The target was ribosomal protein S18 acetylase RimI, from Streptomycetaceae.

Target sequence: MAGRELRFAAYAPRPDARPDARPDPVSAVLAEATEEDVPVLGELQARARGGAAGDWADSIRRALGRRQSLVVTAKIAGEAVGYANAEFLPEHPVDRAPAGYYLTGVTVDPDWRRRGIATLLTRRRMDWIRERDAAVWCFVSARNGASLDLHRDLGFRRERPGASFQGVEFAGGEGWLLRADPPRA

Starting minibinder sequence: MKKQTKVLAGRLKKEDGKRLTYILAIEIEDGKVKKVTVYVSGKIPLEFKTVEEAKEYLKKTYGVDFK

Predicted structure:
Amino acid sequence: MAGRELRFAAYAPRPDARPDARPDPVSAVLAEATEEDVPVLGELQARARGGAAGDWADSIRRALGRRQSLVVTAKIAGEAVGYANAEFLPEHPVDRAPAGYYLTGVTVDPDWRRRGIATLLTRRRMDWIRERDAAVWCFVSARNGASLDLHRDLGFRRERPGASFQGVEFAGGEGWLLRADPPRA
Amino acid sequence: MKKQTKVLAGRLKKEDGKRLTYILAIEIEDGKVKKVTVYVSGKIPLEFKTVEEAKEYLKKTYGVDFK
């Protein structure tokens, strides 16, 4: 149970790495998830990360019920190929990562990776947060230079380094807290 | 009148190569437990009435062993 049910706190799923050079997927549709999506998203997550589809579905269903949470899907020809989460989190009591909206997970079907879907999901979540006139928060391992480059290209700036943010510890012992401010009017 | 916060913290099983953690924060005023909060990496904190309920939640949901 433990470990499999944990969301990646501001696990910016690293869309792997570097900006995807391949063309964006044609006809990808992004939308907020509904109850009807839950079983297929559970299966998608099981394909992507292992574990039981039903357990993932339960976790996703719980997220749909929260006002300051977003679950967004990416579909191609009506079929879900990815989804992502954003969540408002309070200031962490130990690592002091600030209160705010965090990018808390992205999953792309293994068969559809490296086609820009993770980037589309990330931009959509950033837009949702910015509609709330709020900064977007995430964090990335200091070892993952390609992810750091990608997030810089998306408008994130490094706020500070640290060993943990929102309770997530990094391989190598260091990560960067990243912030993207809302556009000024 | 006396305020203090006691904290129990620990690590959870790794997921996808990252280490997640929990915090059980206990706010005490004048010798009485006023609020118990559980933080798990990336989740909205949950409030409980008692330390025992918070520990049971962590045991049942995340397999935390409180000896």
């Amino acid at each position: 149970m433990a470990g499999r049910e944990l969301r990646f706190a501001a696990y910016a799923p690293r869309p792997d790495a570097r900006p995807d050079a391949r063309p964006d997927p044609v006809s990808a549709v992004l939308a907020e998830a509904t109850e009807e999506d839950v079983p297929v998203l559970g299966e998608l997550q099981a394909r992507a990360r292992g574990g039981a589809a039903g357990d993932w579905a339960d976790s996703i269903r719980r997220a749909l019920g929260r006002r300051q949470s977003l679950v967004v899907t990416a579909k191609i020809a009506g079929e879900a190929v990815g989804y992502a989460n954003a969540e408002f989190l309070p200031e962490h009591p130990v690592d002091r990562a600030p209160a705010g909206y965090y990018l808390t997970g992205v999953t792309v079907d293994p068969d559809w990776r490296r086609r820009g879907i993770a980037t589309l999901l990330t931009r959509r979540r950033m837009d949702w947060i910015r509609e709330r006139d709020a900064a977007v928060w995430c964090f990335v391992s200091a070892r993952n230079g390609a992810s750091l480059d990608l997030h810089r290209d998306l408008g994130f700036r490094r706020e500070r380094p640290g060993a943990s943010f929102q309770g997530v510890e990094f391989a190598g012992g260091e990560g960067w807290l990243l912030r993207a401010d809302p556009p000024r009017a | 009148m006396k305020k203090q916060t006691k904290v129990l913290a620990g690590r959870l099983k790794k997921e996808d190569g990252k280490r997640l953690t929990y915090i059980l924060a206990i706010e005490i005023e004048d010798g009485k437990v006023k609020k118990v909060t559980v933080y798990v990496s990336g989740k909205i904190p949950l409030e409980f009435k008692t330390v025992e309920e918070a520990k049971e939640y962590l045991k049942k949901t995340y397999g935390v062993d409180f000896k």

All structures and the effects of every edit were predicted by computer, not measured.

The first mutant carried V7I and K18L, and its predicted binding was far better than that of the start. The starting binder had no reliable placement on the target. Now Leu18, on the binder's second strand, lay against target Val168 and Phe170, a nonpolar patch that should suit leucine better than charged lysine. Binder Ile7, on the first strand, made no lasting contact, so K18L was the likelier contributor, though the edits were not separated. Both were kept.

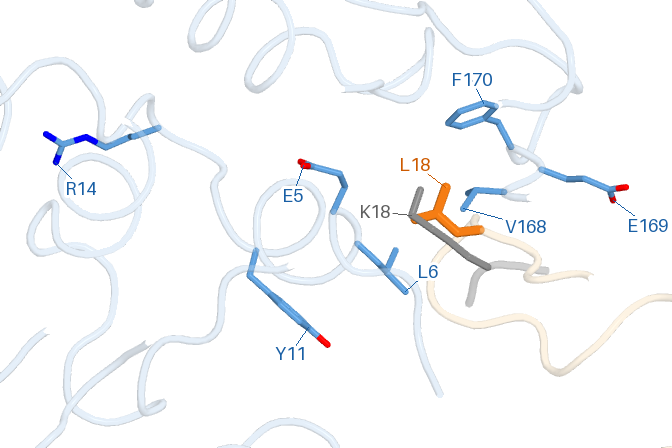
K18L near target Val168, Glu169 and Phe170, with the old side chain gray, the new one orange and target residues blue. The close-ups each come from a single predicted structure, whose polar contacts are dashed; a bond that most other predictions lack is treated as absent in the text.

Under R19H, the interface was predicted to be weaker than in the best design so far. Binder Arg19 had both hydrogen-bonded to target Glu169, backbone to backbone, and rested against it. Histidine kept the bond but lost the packing, and the binder shifted. Its shorter side chain probably could not lie along the glutamate as arginine had, and Arg19 stayed.

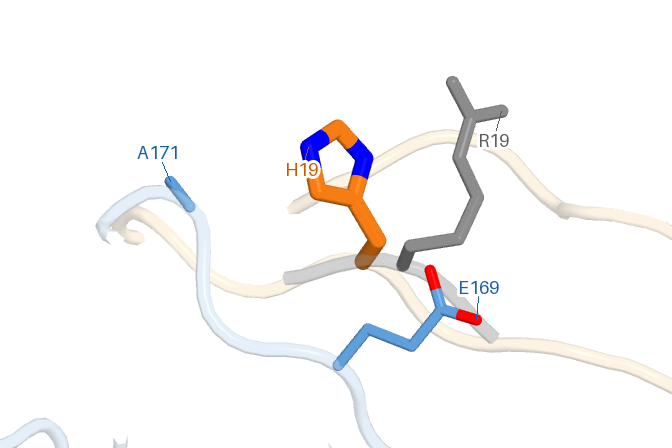
R19H beside target Glu169 and Ala171.

According to the prediction, the mutant with D16L and I23Y bound far worse, and it was dropped. Binder Asp16, in a loop, had no steady partner, while Ile23, on the second strand, had sat against target Pro93 and Val94. Tyrosine may have been too bulky there, or leucine may have disturbed the loop, but no dependable complex emerged to show which.

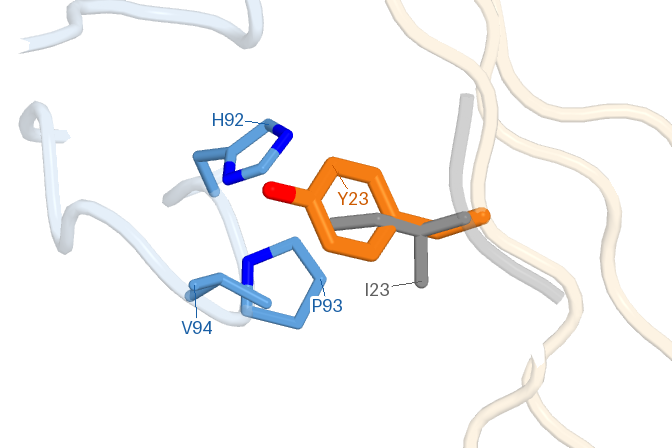
I23Y with target His92, Pro93 and Val94.

Predicted binding after R19L and L20P was far worse than that of the best design so far. Binder Leu20 had only grazed target Gly167 and Val168, but it belonged to the strand that paired with the target's backbone. Proline lacks an amide hydrogen and fits strands poorly, which could explain why the binder no longer found a clear position. Losing binder Arg19 may also have mattered, and neither edit was kept.

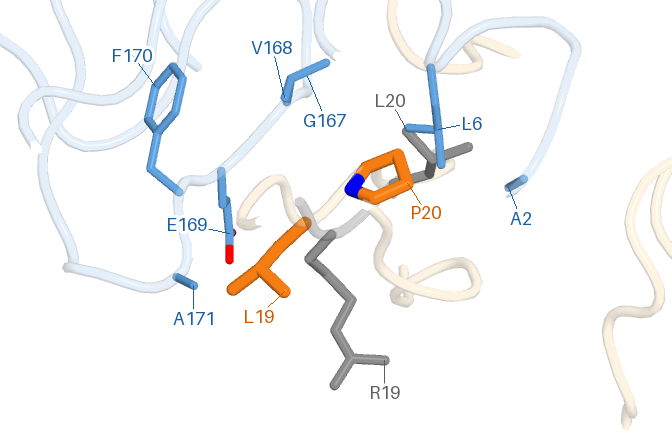
R19L and L20P along target Gly167 to Ala171.

With R11P, the modelled interface became weaker. Arg11, on the binder's first strand, had formed a salt bridge with target Glu169, and uncharged proline offered nothing in its place. As the binder moved, its Lys43 gained a hydrogen bond to target Ser59 and its Ile44 left target Glu87. The lost charge pair and a distorted strand were both plausible causes, and the edit was discarded.

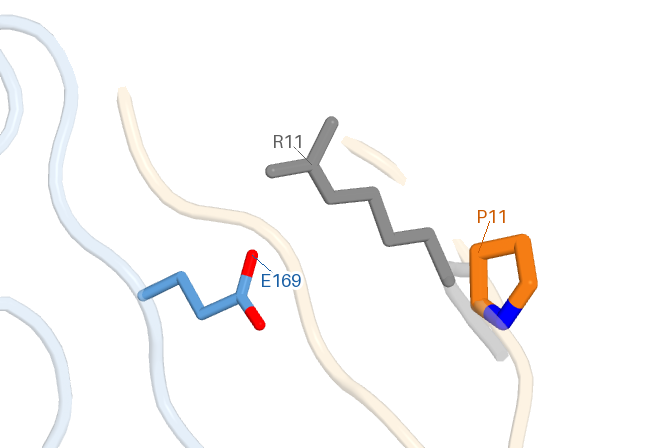
R11P next to target Glu169.

The mutant combining L20K, K43E and I44L was predicted to bind worse and was set aside. Binder positions 20 and 43 touched the target only lightly before and after. In the binder's loop, Ile44 had leaned on target Arg66 and Glu87, whereas leucine reached only Arg66. The binder resettled, bringing its Ile23 against target His92 but breaking the backbone hydrogen bond from its Gly42 to target Gln166. A looser loop may have been the cost, though no single edit could be blamed.

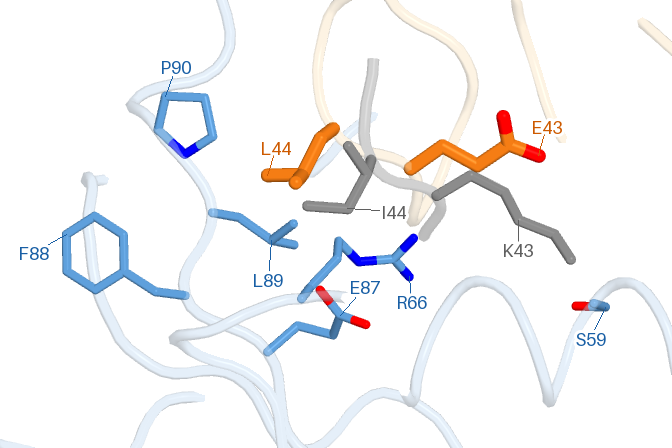
I44L and K43E among target Ser59, Arg66, Glu87 and Leu89.

After G42L, computed binding was better than that of the best design so far. Binder Gly42 had offered only its backbone hydrogen bond to target Gln166. Leucine preserved that bond and added a side chain that nestled among target Phe8, Thr104, Phe139 and Val168. Covering this largely nonpolar surface apparently outweighed the packing that binder Ser41 lost with target Val168 as the binder adjusted. G42L was carried forward.

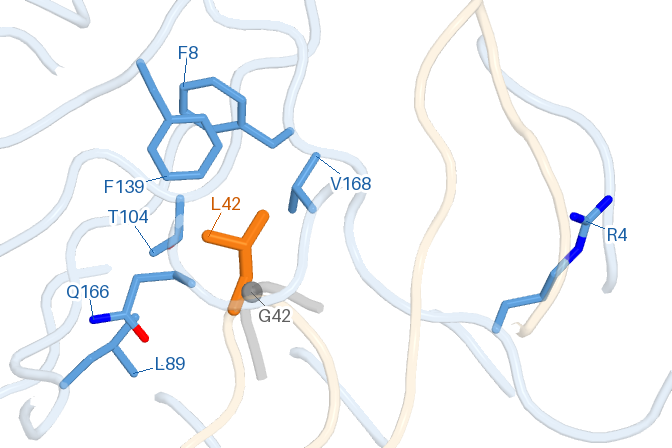
G42L with target Phe8, Thr104, Phe139, Gln166 and Val168.

Under E15R, S41T and T61Q, the interface was expected to be far weaker. On the binder's first strand, Glu15 had formed a salt bridge with target Arg7, which an arginine would tend to repel. Binder Ser41 had hydrogen-bonded to the backbone of target Gly167, where threonine's extra methyl might crowd it, and Thr61, in the binder's helix, had merely brushed target Ala2. The mutant could not be placed reliably, so these reasons remained guesses, and none of its edits was kept.

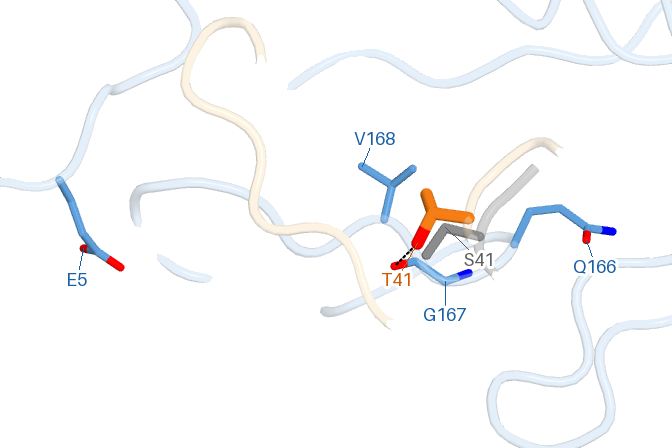
S41T beside target Gln166, Gly167 and Val168.

The prediction had the mutant with G17Y, I23M and K43Q binding far worse, and it was not retained. Binder Gly17 had made a backbone hydrogen bond with target Ala171, from a loop that may have needed glycine's flexibility. Binder Ile23 had rested on target Val94, and binder Lys43 had lain against target Glu5 and hydrogen-bonded to Ser59. With no trustworthy structure for the mutant, the decisive loss could not be identified.

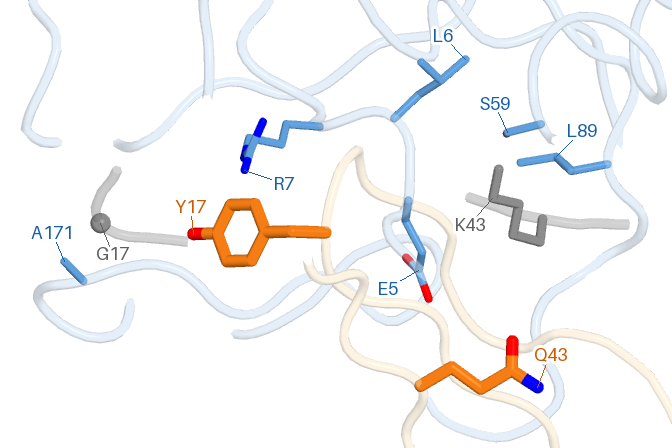
K43Q and G17Y overlaid on the earlier design's pose, near target Glu5, Ser59 and Ala171.

Binding after E15I, S41Y and Y62F was predicted to be far worse than that of the best design so far. Isoleucine could not form the salt bridge to target Arg7, and tyrosine was probably too large for serine's place against target Gly167. In the binder's helix, Y62F removed a hydroxyl from a residue that had contacted target Glu5. No clear binding arrangement remained, and all three edits were dropped.

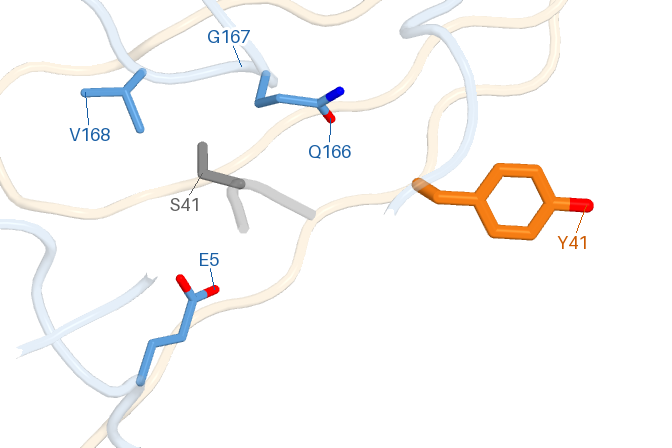
S41Y overlaid on the earlier design's pose, near target Gln166, Gly167 and Val168.

With R11K, R19L and L42G, the computed interface became far weaker. Returning binder position 42 to glycine left only glancing contacts with target Leu89, Thr104 and Gln166. Binder Lys11 scarcely reached target Glu169, whereas binder Leu19 kept both the backbone bond and the packing there. Since G42L had helped on its own, undoing it probably explained part of the decline. The mutant was discarded.

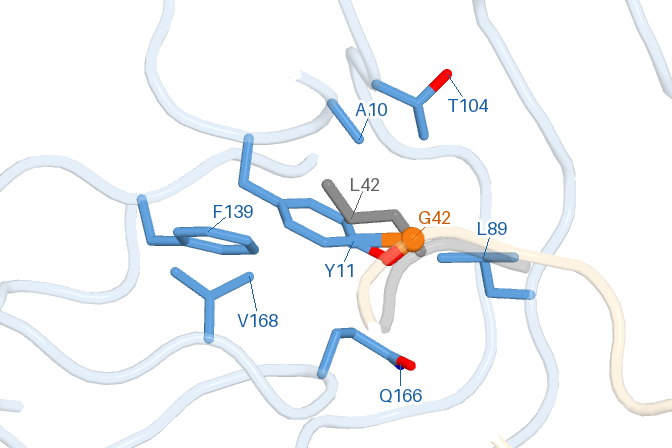
L42G among target Leu89, Thr104, Phe139, Gln166 and Val168.

According to the prediction, the mutant with L18K and L20V bound far worse. Binder Lys18 still lay against target Val168 but lost Phe170, while binder position 20 stayed marginal. The binder shifted and its Arg19 gained a salt bridge with target Glu169, evidently too little to compensate. Together with the first mutant, this suggested that covering target Phe170 mattered, and both leucines stayed.

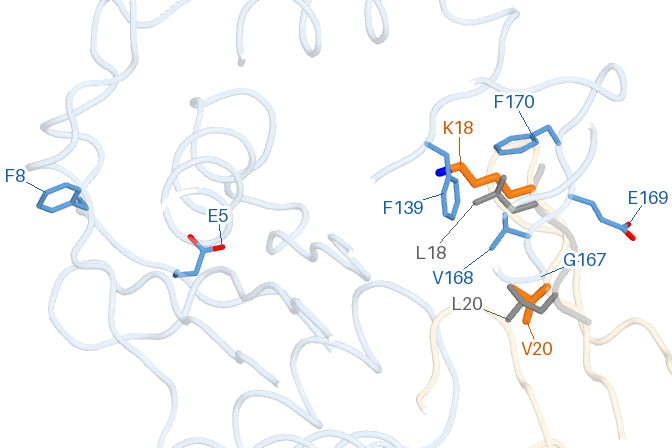
L18K and L20V with target Gly167, Val168, Glu169 and Phe170.

Modelled binding after E15V and I44L was worse than that of the best design so far. Binder Val15 gave up the salt bridge with target Arg7 and only skimmed Arg49. Despite a shift of the binder, its Leu44 met target Arg66 and Glu87 as isoleucine had. The contacts pointed to the lost charge, although I44L could not be cleared, and neither edit was kept.

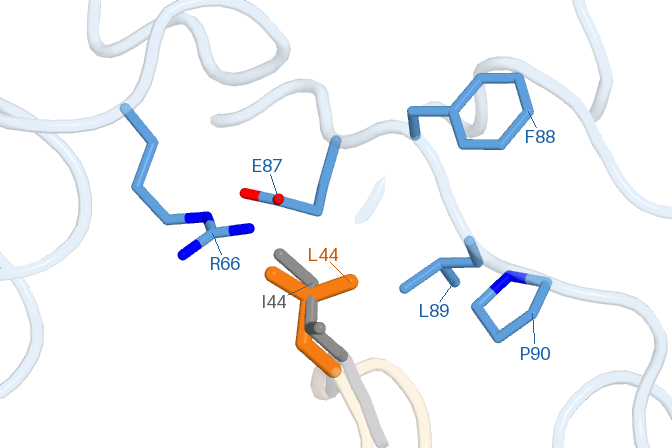
I44L near target Arg66, Glu87 and Leu89.

Under R11K, I23A and I44Y, the interface was predicted to become stronger. Binder Tyr44 stayed on target Arg66 and exchanged Glu87 for Leu89, plausibly because a broad ring can lie against both arginine and leucine. Binder Lys11 held the salt bridge to target Glu169 this time, and the small Ala23 made only faint contact with target Pro93 and Val94. The binder repositioned, and its Glu15 gained a salt bridge with target Arg49. The credit could not be divided, and all three edits were carried forward.

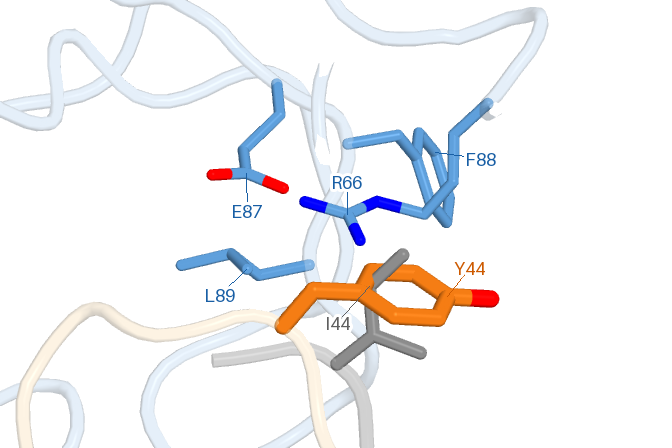
I44Y beside target Arg66, Glu87 and Leu89.

The mutant with R19I, Y39R and Y44L was predicted to bind far worse and was set aside. Tyr39, on the binder's third strand, had rested on target Pro93, a common pairing of aromatic ring and proline. The edits removed that ring, the ring facing target Arg66 and Leu89, and the long side chain beside target Glu169. Any of these might have mattered, but the mutant gave no reliable complex to inspect.

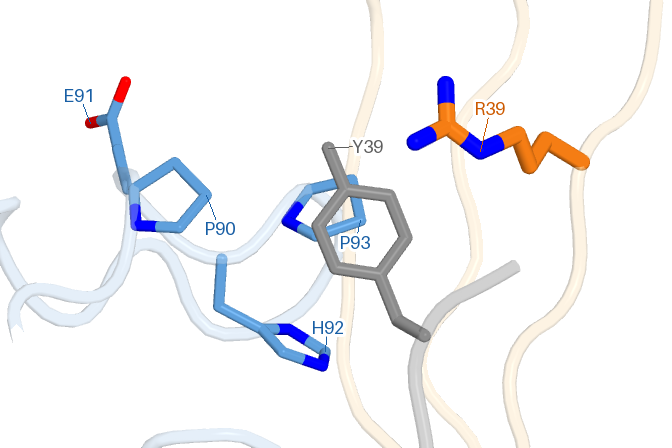
Y39R overlaid on the earlier design's pose, near target Pro90 to Pro93.

After L18K, R19T and K43E, predicted binding was worse than that of the best design so far. Binder Lys18 again missed target Phe170, binder Thr19 kept only the backbone bond to target Glu169, and binder Glu43 lost the hydrogen bond to target Ser59. The binder also moved, and its Ser41 no longer packed against target Gly167. The losses probably added up, and the edits were dropped.

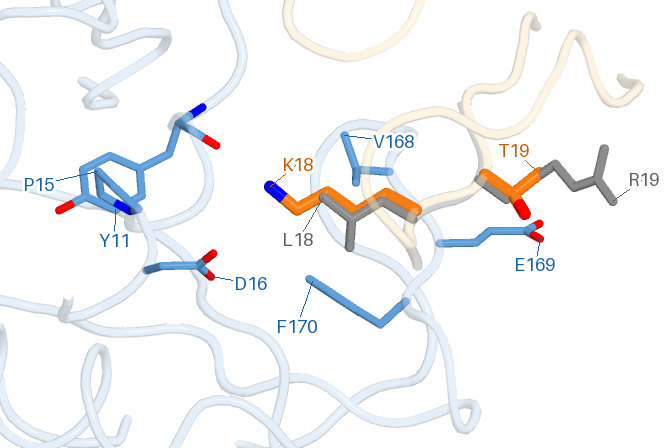
L18K and R19T with target Val168, Glu169 and Phe170.

The best design overall was therefore the fourteenth mutant, which carried V7I, R11K, K18L, I23A, G42L and I44Y. It had a confidently modelled interface and was predicted to bind far better than the start.

Final sequence: MKKQTKILAGKLKKEDGLRLTYALAIEIEDGKVKKVTVYVSLKYPLEFKTVEEAKEYLKKTYGVDFK

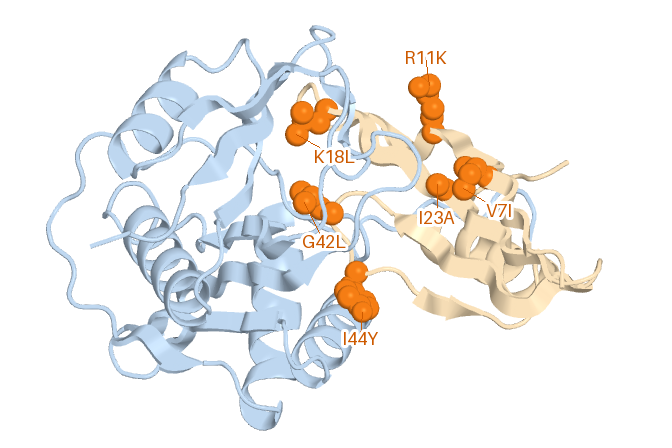
The whole final complex, with the target pale blue, the binder pale orange and side chains that differ from the start as orange spheres.

The predictions favored a binder that followed the target's backbone from Gln166 to Ala171, hydrogen-bonding to it through binder Gly17, Arg19, Thr21, Ser41 and Leu42. Around this framework they favored nonpolar side chains, with binder Leu18 on target Val168 and Phe170, and binder Leu42 on target Thor104, Phe139 and Val168. Rings extended the interface, with binder Tyr39 on target Pro93, Tyr44 on target Arg66 and Leu89, and Pro45 on target Pro90. The preferred polar residues on the binder were a positive charge at 11 and a long arginine at 19 for target Glu169, a negative charge at 15 for a target arginine, and lysine at 43 for target Ser59.

The predictions argued against proline in the binder's contacting strands, histidine at 19 and glycine at 42. Less directly, because these edits came with others, they also disfavored lysine at 18, loss of the acid at 15, and larger side chains at 17 or 41.